# A nanobody against a helical patch of deoxyhypusine hydroxylase

An aspartate on a helix of deoxyhypusine hydroxylase sat amid the binding site, hydrogen-bonded to two loops of the starting nanobody. All structures and binding outcomes here came from computation, not measurement.

Target sequence: MVTEQEVDSIGQRLVDPLQPLQARFRALFTLRGLGGPSAIAWISRAFKDDSALLKHELAYCLGQMQDTRAIPVLVDVLRDTHQEPMVRHEAGEALGAIGNPEVLELLKQYSTDPVVEHVEIAVGLYN

Starting nanobody: EVQLLESGGGEVQPGGSLRLSCAASGFKFEDYYMSWYRQAPGKQREWVSTINLLDMTYYAESVKGRFTISRDNAKNTLYLQMSSLRAEDTAVYYCATAEFSLRLTDPNELDYWGQGTLVTVKP

Predicted structure:
Amino acid sequence: MVTEQEVDSIGQRLVDPLQPLQARFRALFTLRGLGGPSAIAWISRAFKDDSALLKHELAYCLGQMQDTRAIPVLVDVLRDTHQEPMVRHEAGEALGAIGNPEVLELLKQYSTDPVVEHVEIAVGLYN
Amino acid sequence: EVQLLESGGGEVQPGGSLRLSCAASGFKFEDYYMSWYRQAPGKQREWVSTINLLDMTYYAESVKGRFTISRDNAKNTLYLQMSSLRAEDTAVYYCATAEFSLRLTDPNELDYWGQGTLVTVKP
Repeated sequence: MVTEQEVDSIGQRLVDPLQPLQARFRALFTLRGLGGPSAIAWISRAFKDDSALLKHELAYCLGQMQDTRAIPVLVDVLRDTHQEPMVRHEAGEALGAIGNPEVLELLKQYSTDPVVEHVEIAVGLYN
Repeated sequence: EVQLLESGGGEVQPGGSLRLSCAASGFKFEDYYMSWYRQAPGKQREWVSTINLLDMTYYAESVKGRFTISRDNAKNTLYLQMSSLRAEDTAVYYCATAEFSLRLTDPNELDYWGQGTLVTVKP
């Protein structure tokens, strides 16, 4: 049984920019396998990182986890017009992979926002 | 035990400035969405501003350009810097938080609320 302290230890390695990138990826993949709200929170915090490669993999892993609790951070990443374009596109693909109908309803509330319009197109392609 | 304690309210002249603070405890502050709401006498509670996990900030149209939300994760403290205050900004201001929020302006998605701090903009 994995404890909250063990999840936190793994999450701390993920968010630490002084860790080798390969160790950070292993932490990410471990959190993906564990799942749950604590794992998603740690992955979500890691979007502050400077590495586009890491951030792309964060979004990819959240899509694989199929947990609707990841939707808010993925929407926030897609909304961020200053975020790396590849990271934003992967967030859109992850939202599509989760396929939650509430994502479409949320996006309709922002239908006049150019960033939101791009998300609706991406989600529509996967649904 | 989650606690949110607002401070910094008071009386101010039109065009003046105030800085509200919300001291937080009992949760992993940096993992939560933090919001300000306000409630004027006789009106419903209305959303003012939100800061997310990534420090992206969102504002109600009525306060955009005049209010700035920020936070200090080391001090577990949320801030609202208010400037160019107007009579319609008079309200009790509330700090609120949730672990996850799909709809930025929906108070029903918020799990914990502070007691509020009163801001009065004199005529």

Numbering is sequential along each chain, not by antibody convention. Every edit was made to the binder, using the best design so far as the template.

## CDR1 and CDR2 around target Asp76 and Asp80

The first variant had lysine in place of Tyr33 and glutamine in place of Asn52. Both old residues hydrogen-bonded to target Asp76, and the tyrosine also lay against target Pro72. The predicted effect was strongly negative. No reliable pose emerged, perhaps because the aspartate lost both partners at once.

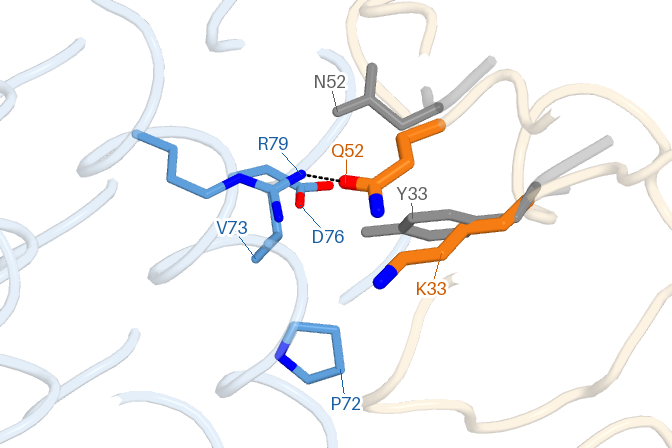
Lysine in place of Tyr33 and glutamine in place of Asn52 (old side chains gray, new orange), with target Pro72 and Asp76 in blue. In every panel, a dashed line is a polar contact in that particular model; only those that persist from model to model count as bonds in the text.

Next came glutamate in place of Lys28, glutamine in place of Met56 and arginine in place of Leu102. The lysine had paired with target Asp8, the methionine rested on target Asp80, and the CDR3 leucine grazed target Ile71, Glu102 and Leu106. The variant badly underperformed in silico. Its placement was uncertain, with charge reversal near target Asp8 one possible cause.

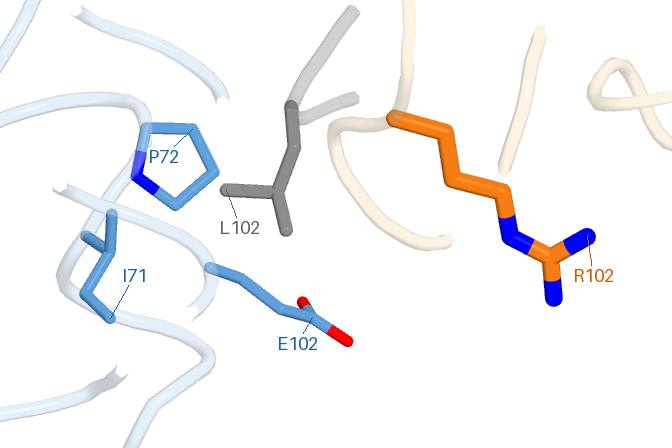
Arginine in place of Leu102, overlaid on the template pose near target Ile71, Pro72 and Glu102.

Phenylalanine in place of Asn52, a partner of target Asp76, accompanied glutamate in place of Arg103, which brushed target Leu106. This pair came out far behind in the prediction, without a dependable pose. A bulky ring unable to hydrogen-bond may have suited the aspartate poorly.

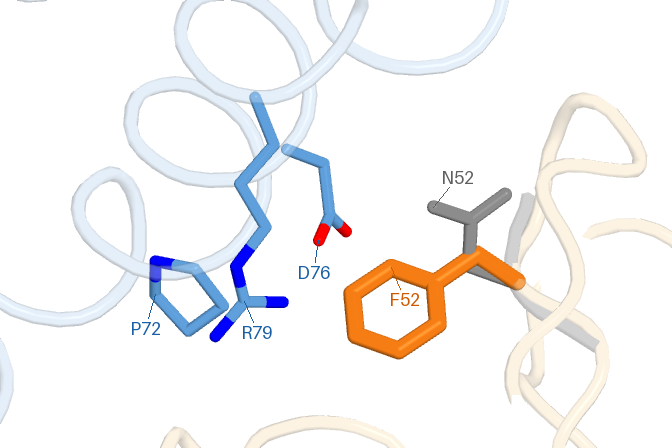
Phenylalanine in place of Asn52, overlaid on the template pose near target Asp76 and Arg79.

Another variant put asparagine in place of Met56, beside target Asp80, and arginine in place of Glu109, which had no lasting target contact. It was predicted to diminish binding greatly. No clear pose remained to show which edit mattered.

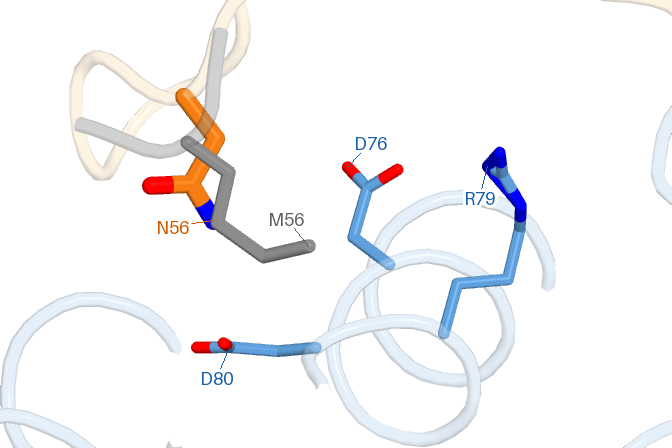
Asparagine in place of Met56, with target Asp76, Arg79 and Asp80.

Proline went in place of both Tyr33, which met target Pro72 and Asp76, and Asp55, which formed a salt bridge with target Lys48. The prediction put this variant far behind. It found no settled position, plausibly because proline removes those polar groups and constrains the backbone.

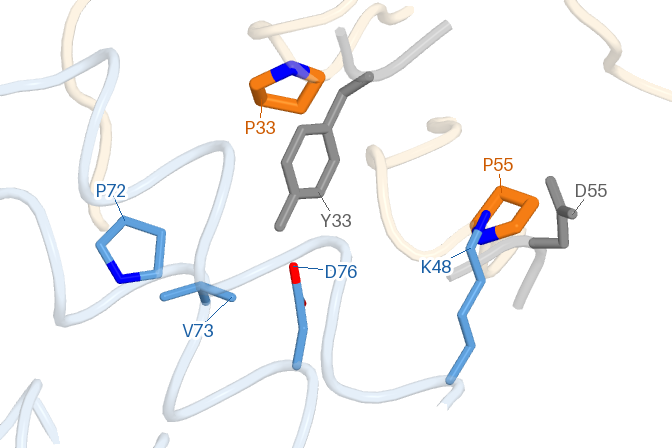
Prolines in place of Tyr33 and Asp55, with target Lys48, Pro72 and Asp76.

## The flanks at target Arg45, Lys48 and Arg69

Serine in place of Asp31, glycine in place of Leu54 and serine in place of Arg103 came together. The old residues had, respectively, paired with target Arg45, leaned on target Phe47 and skimmed target Leu106. The predicted effect was sharply negative, leaving no trustworthy pose. Giving up both a salt bridge and a hydrophobic contact probably contributed.

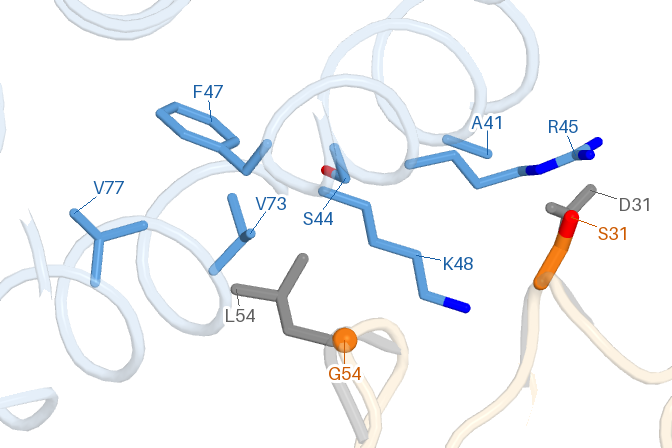
Serine in place of Asp31 and glycine in place of Leu54, overlaid on the template pose near target Arg45 and Phe47.

The next variant carried tryptophan in place of Tyr33, asparagine in place of Met56 and threonine in place of Phe100. These positions had touched target Pro72 and Asp76, Asp80, and Arg69, respectively. It underperformed severely in silico and docked unconvincingly. Tryptophan lacks tyrosine's hydroxyl and threonine lacks phenylalanine's broad face, so either could have mattered.

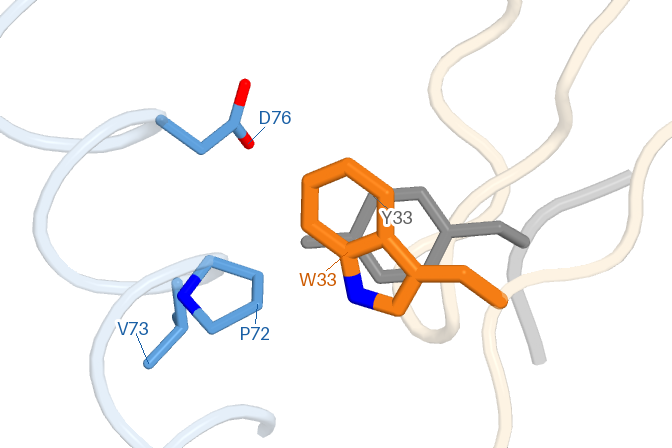
Tryptophan in place of Tyr33, with target Pro72, Val73 and Asp76.

Glutamine in place of Glu30, a salt-bridge partner of target Arg45, joined arginine in place of Met56 and aspartate in place of Phe100, which had rested on target Asp80 and Arg69. Predicted binding diminished steeply. Although the new charges looked complementary, no firm pose resulted, suggesting they could not replace the old contacts.

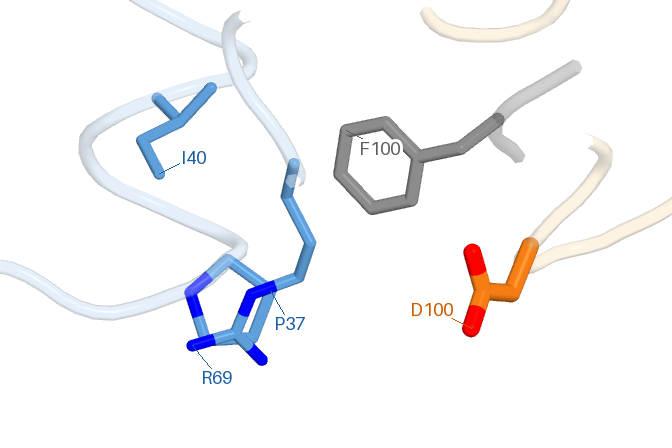
Aspartate in place of Phe100, overlaid on the template pose near target Pro37, Ile40 and Arg69.

In CDR2, threonine went in place of Leu53, which lightly touched target Ser44 and Lys48, and glutamine in place of Asp55, that lysine's partner. The variant came out far behind in the prediction. Its pose was unresolved, and the missing negative charge offered one explanation.

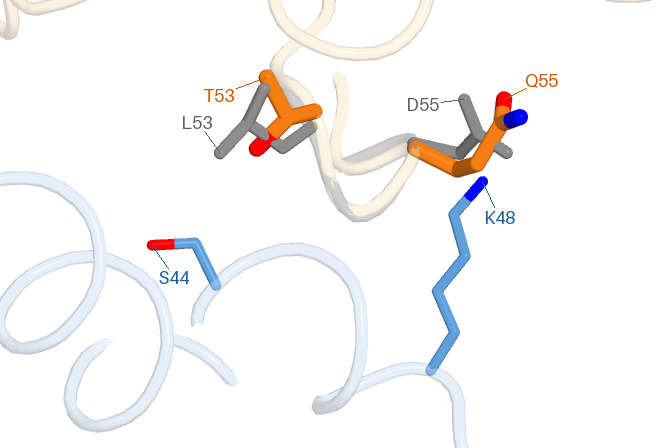
Threonine in place of Leu53 and glutamine in place of Asp55, overlaid on the template pose near target Ser44 and Lys48.

## The rims at target Asp80, Arg79 and Arg45

Asparagine in place of Met56, against target Asp80, was then paired with glutamate in place of Arg103, at the edge of target Leu106. This variant outperformed the start in silico and became the template. Binder Asn56 hydrogen-bonded to target Asp80, a natural role for an amide, while binder Glu103 grazed target Arg79.

Binder Asn52 lost its hydrogen bond to target Asp76, but the backbone of binder Leu53 supplied one, and binder Leu53 and Leu54 settled onto target Pro72 and Val77. CDR2 apparently fitted more closely, though neither edit could be credited alone. Both had appeared in losing variants, casting suspicion on their earlier companions.

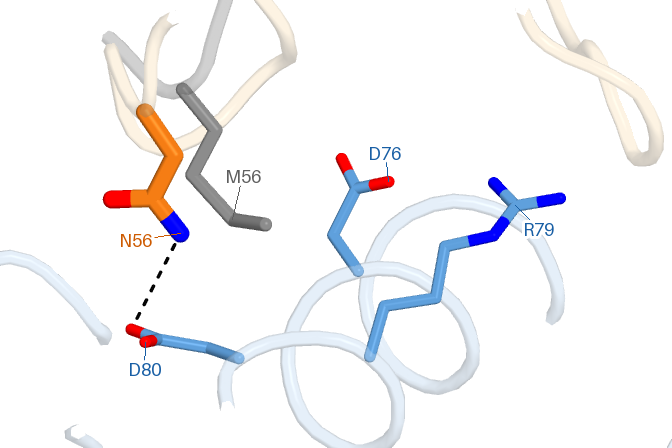
Asparagine in place of Met56, with target Asp76, Arg79 and Asp80.

CDR3 next received valine in place of Ser101, aspartate in place of Glu103 and tyrosine in place of Leu110. The serine's backbone had hydrogen-bonded to target Arg79, the glutamate just reached that arginine, and the leucine had no regular contact. The edits were predicted to boost binding greatly, and all three entered the template. Binder Val101 kept the backbone bond, the other two made no steady contact, and binder Leu104 left target Arg79. These contacts did not explain the gain.

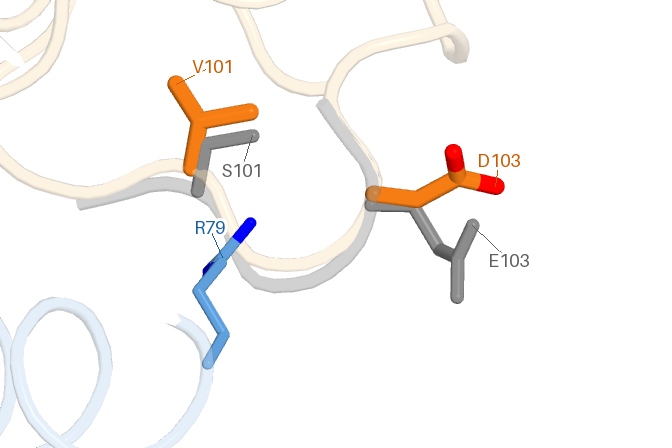
Valine in place of Ser101 and aspartate in place of Glu103, with target Arg79.

Threonine went in place of Lys28, which now lay near target Arg45, and glutamate in place of Asp103, which had no stable partner. The predicted effect was positive, and both were carried forward. Binder Thr28 only brushed target Arg45, binder Glu30 gained packing against it, and Glu103 remained unengaged. Relief of repulsion between two positive charges was a plausible reason, though the edits were not separated.

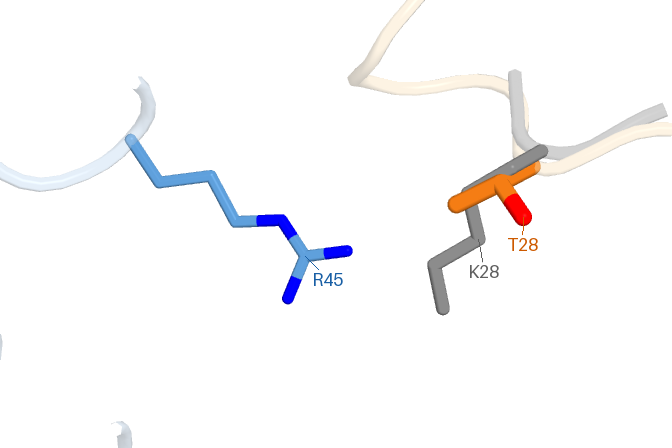
Threonine in place of Lys28, with target Arg45.

## The surface from target Pro72 to Leu106

Tryptophan in place of Tyr33 came with asparagine in place of Leu102. In this template, the tyrosine hydrogen-bonded to target Asp76 and the backbone of target Pro72. The leucine lay against target Leu106 while its backbone bonded to target Arg79. The variant fell far behind in the prediction, with no reliable pose. The larger ring may have disrupted the hydrogen bonds, and asparagine offered little hydrophobic surface.

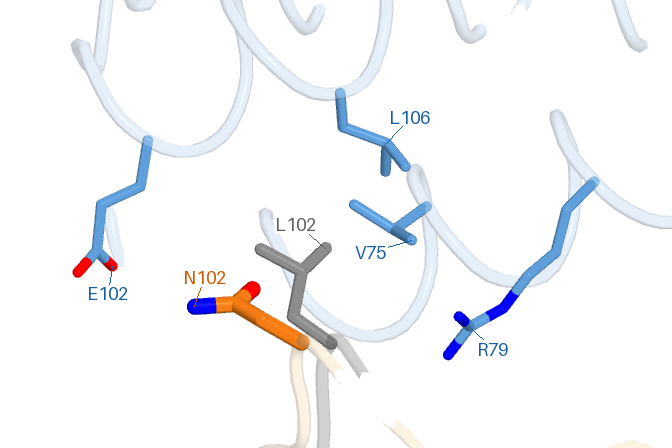
Asparagine in place of Leu102, overlaid on the template pose near target Arg79 and Leu106.

Proline went in place of Asn52, which rested on target Asp76, and leucine in place of Asn56, the hydrogen-bond partner of target Asp80. The variant greatly underperformed in silico. Binder Pro52 still touched target Asp76, Leu56 met both aspartates, and binder Leu104 regained target Arg79. However, the bond to target Asp80 disappeared, as did the salt bridge from binder Asp55 to target Lys48. Nonpolar packing seemed a poor substitute on this charged surface.

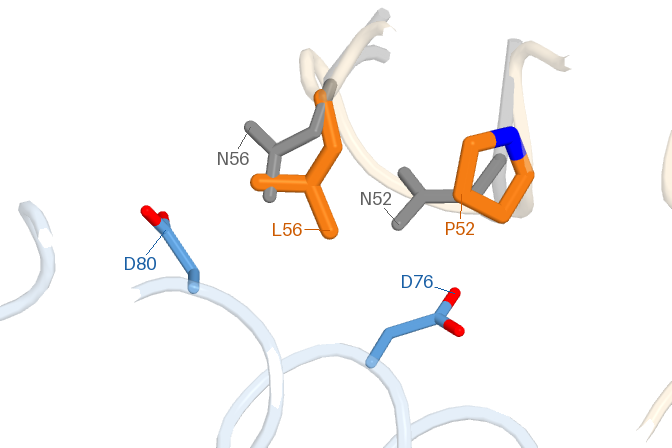
Proline in place of Asn52 and leucine in place of Asn56, with target Asp76 and Asp80.

Phenylalanine in place of Tyr33, asparagine in place of Phe100 and glycine in place of Leu102 followed. Binder Phe100 had covered target Ile71, Pro72 and Val75, while the other two met target Asp76 and Leu106. The predicted effect was heavily negative. No convincing complex formed, possibly reflecting the loss of a hydroxyl and two hydrophobic side chains.

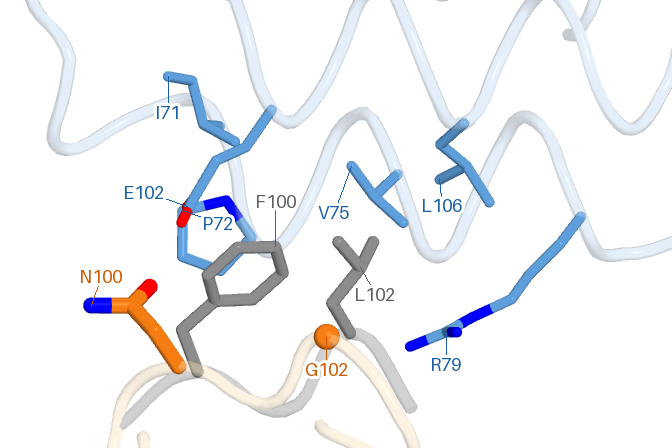
Asparagine in place of Phe100 and glycine in place of Leu102, overlaid on the template pose near target Ile71, Val75 and Leu106.

Asparagine in place of Tyr33 and glutamine in place of Leu102 again altered the partners of target Asp76 and Leu106. They were predicted to diminish binding drastically, and the pose was indeterminate. The amides probably matched neither tyrosine's reach nor leucine's nonpolar surface.

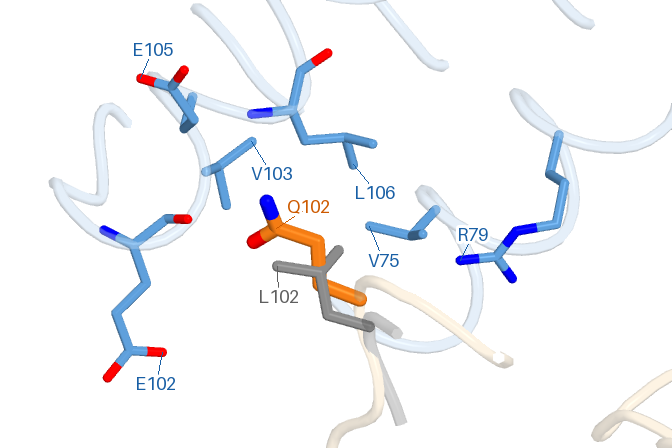
Glutamine in place of Leu102, with target Val75, Arg79 and Leu106.

Lysine in place of Asn52, against target Asp76, was combined with phenylalanine in place of Leu102, against target Leu106. In silico, the variant underperformed by a wide margin and lacked a dependable pose. Charge and hydrophobicity looked suitable, so the larger side chains may have crowded the interface.

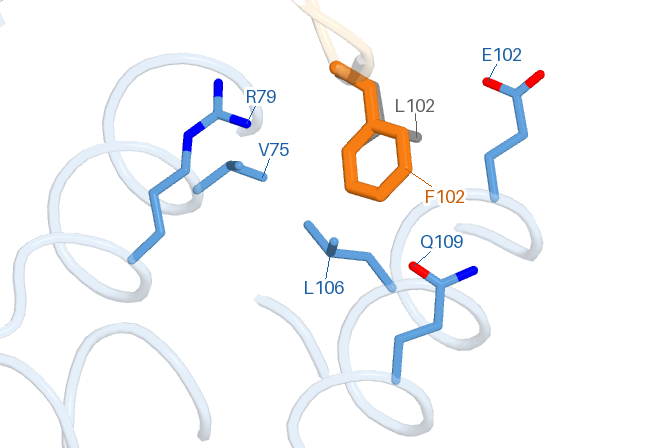
Phenylalanine in place of Leu102, overlaid on the template pose near target Val75, Arg79 and Leu106.

## The whole interface

The best design carried Thr28, Asn56, Val101, Glu103 and Tyr110. It came out far ahead of the start in the prediction, with a confidently modelled interface.

Its sequence: EVQLLESGGGEVQPGGSLRLSCAASGFTFEDYYMSWYRQAPGKQREWVSTINLLDNTYYAESVKGRFTISRDNAKNTLYLQMSSLRAEDTAVYYCATAEFVLELTDPNEYDYWGQGTLVTVKP

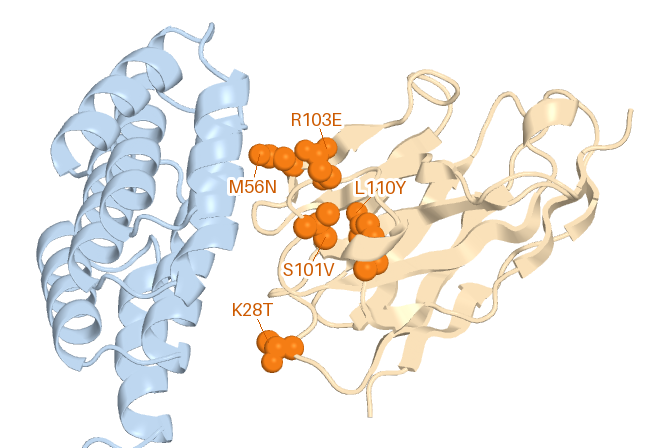
The final complex, target pale blue and binder pale orange, with side chains that differ from the start as orange spheres.

The predictions favored neutral hydrogen-bond donors at the target's aspartates: binder Tyr33 and the Leu53 backbone at Asp76, with compact Asn52 alongside, and binder Asn56 at Asp80. Hydrophobic side chains surrounded these, with binder Leu53 on target Pro72 and Val73, Leu54 on target Phe47 and Val77, Phe100 on target Ile71, Pro72 and Val75, and Leu102 on target Leu106. The backbone of binder positions 101 and 102 held target Arg79. Acids suited the basic flank, with binder Glu30 and Asp31 at target Arg45 and Asp55 at target Lys48.

The predictions disfavored variants that replaced binder Tyr33, Asn52, Asp55, Phe100 or Leu102, and leaned against a positive charge near target Arg45. Because every variant combined edits, these preferences for single positions remained inferences.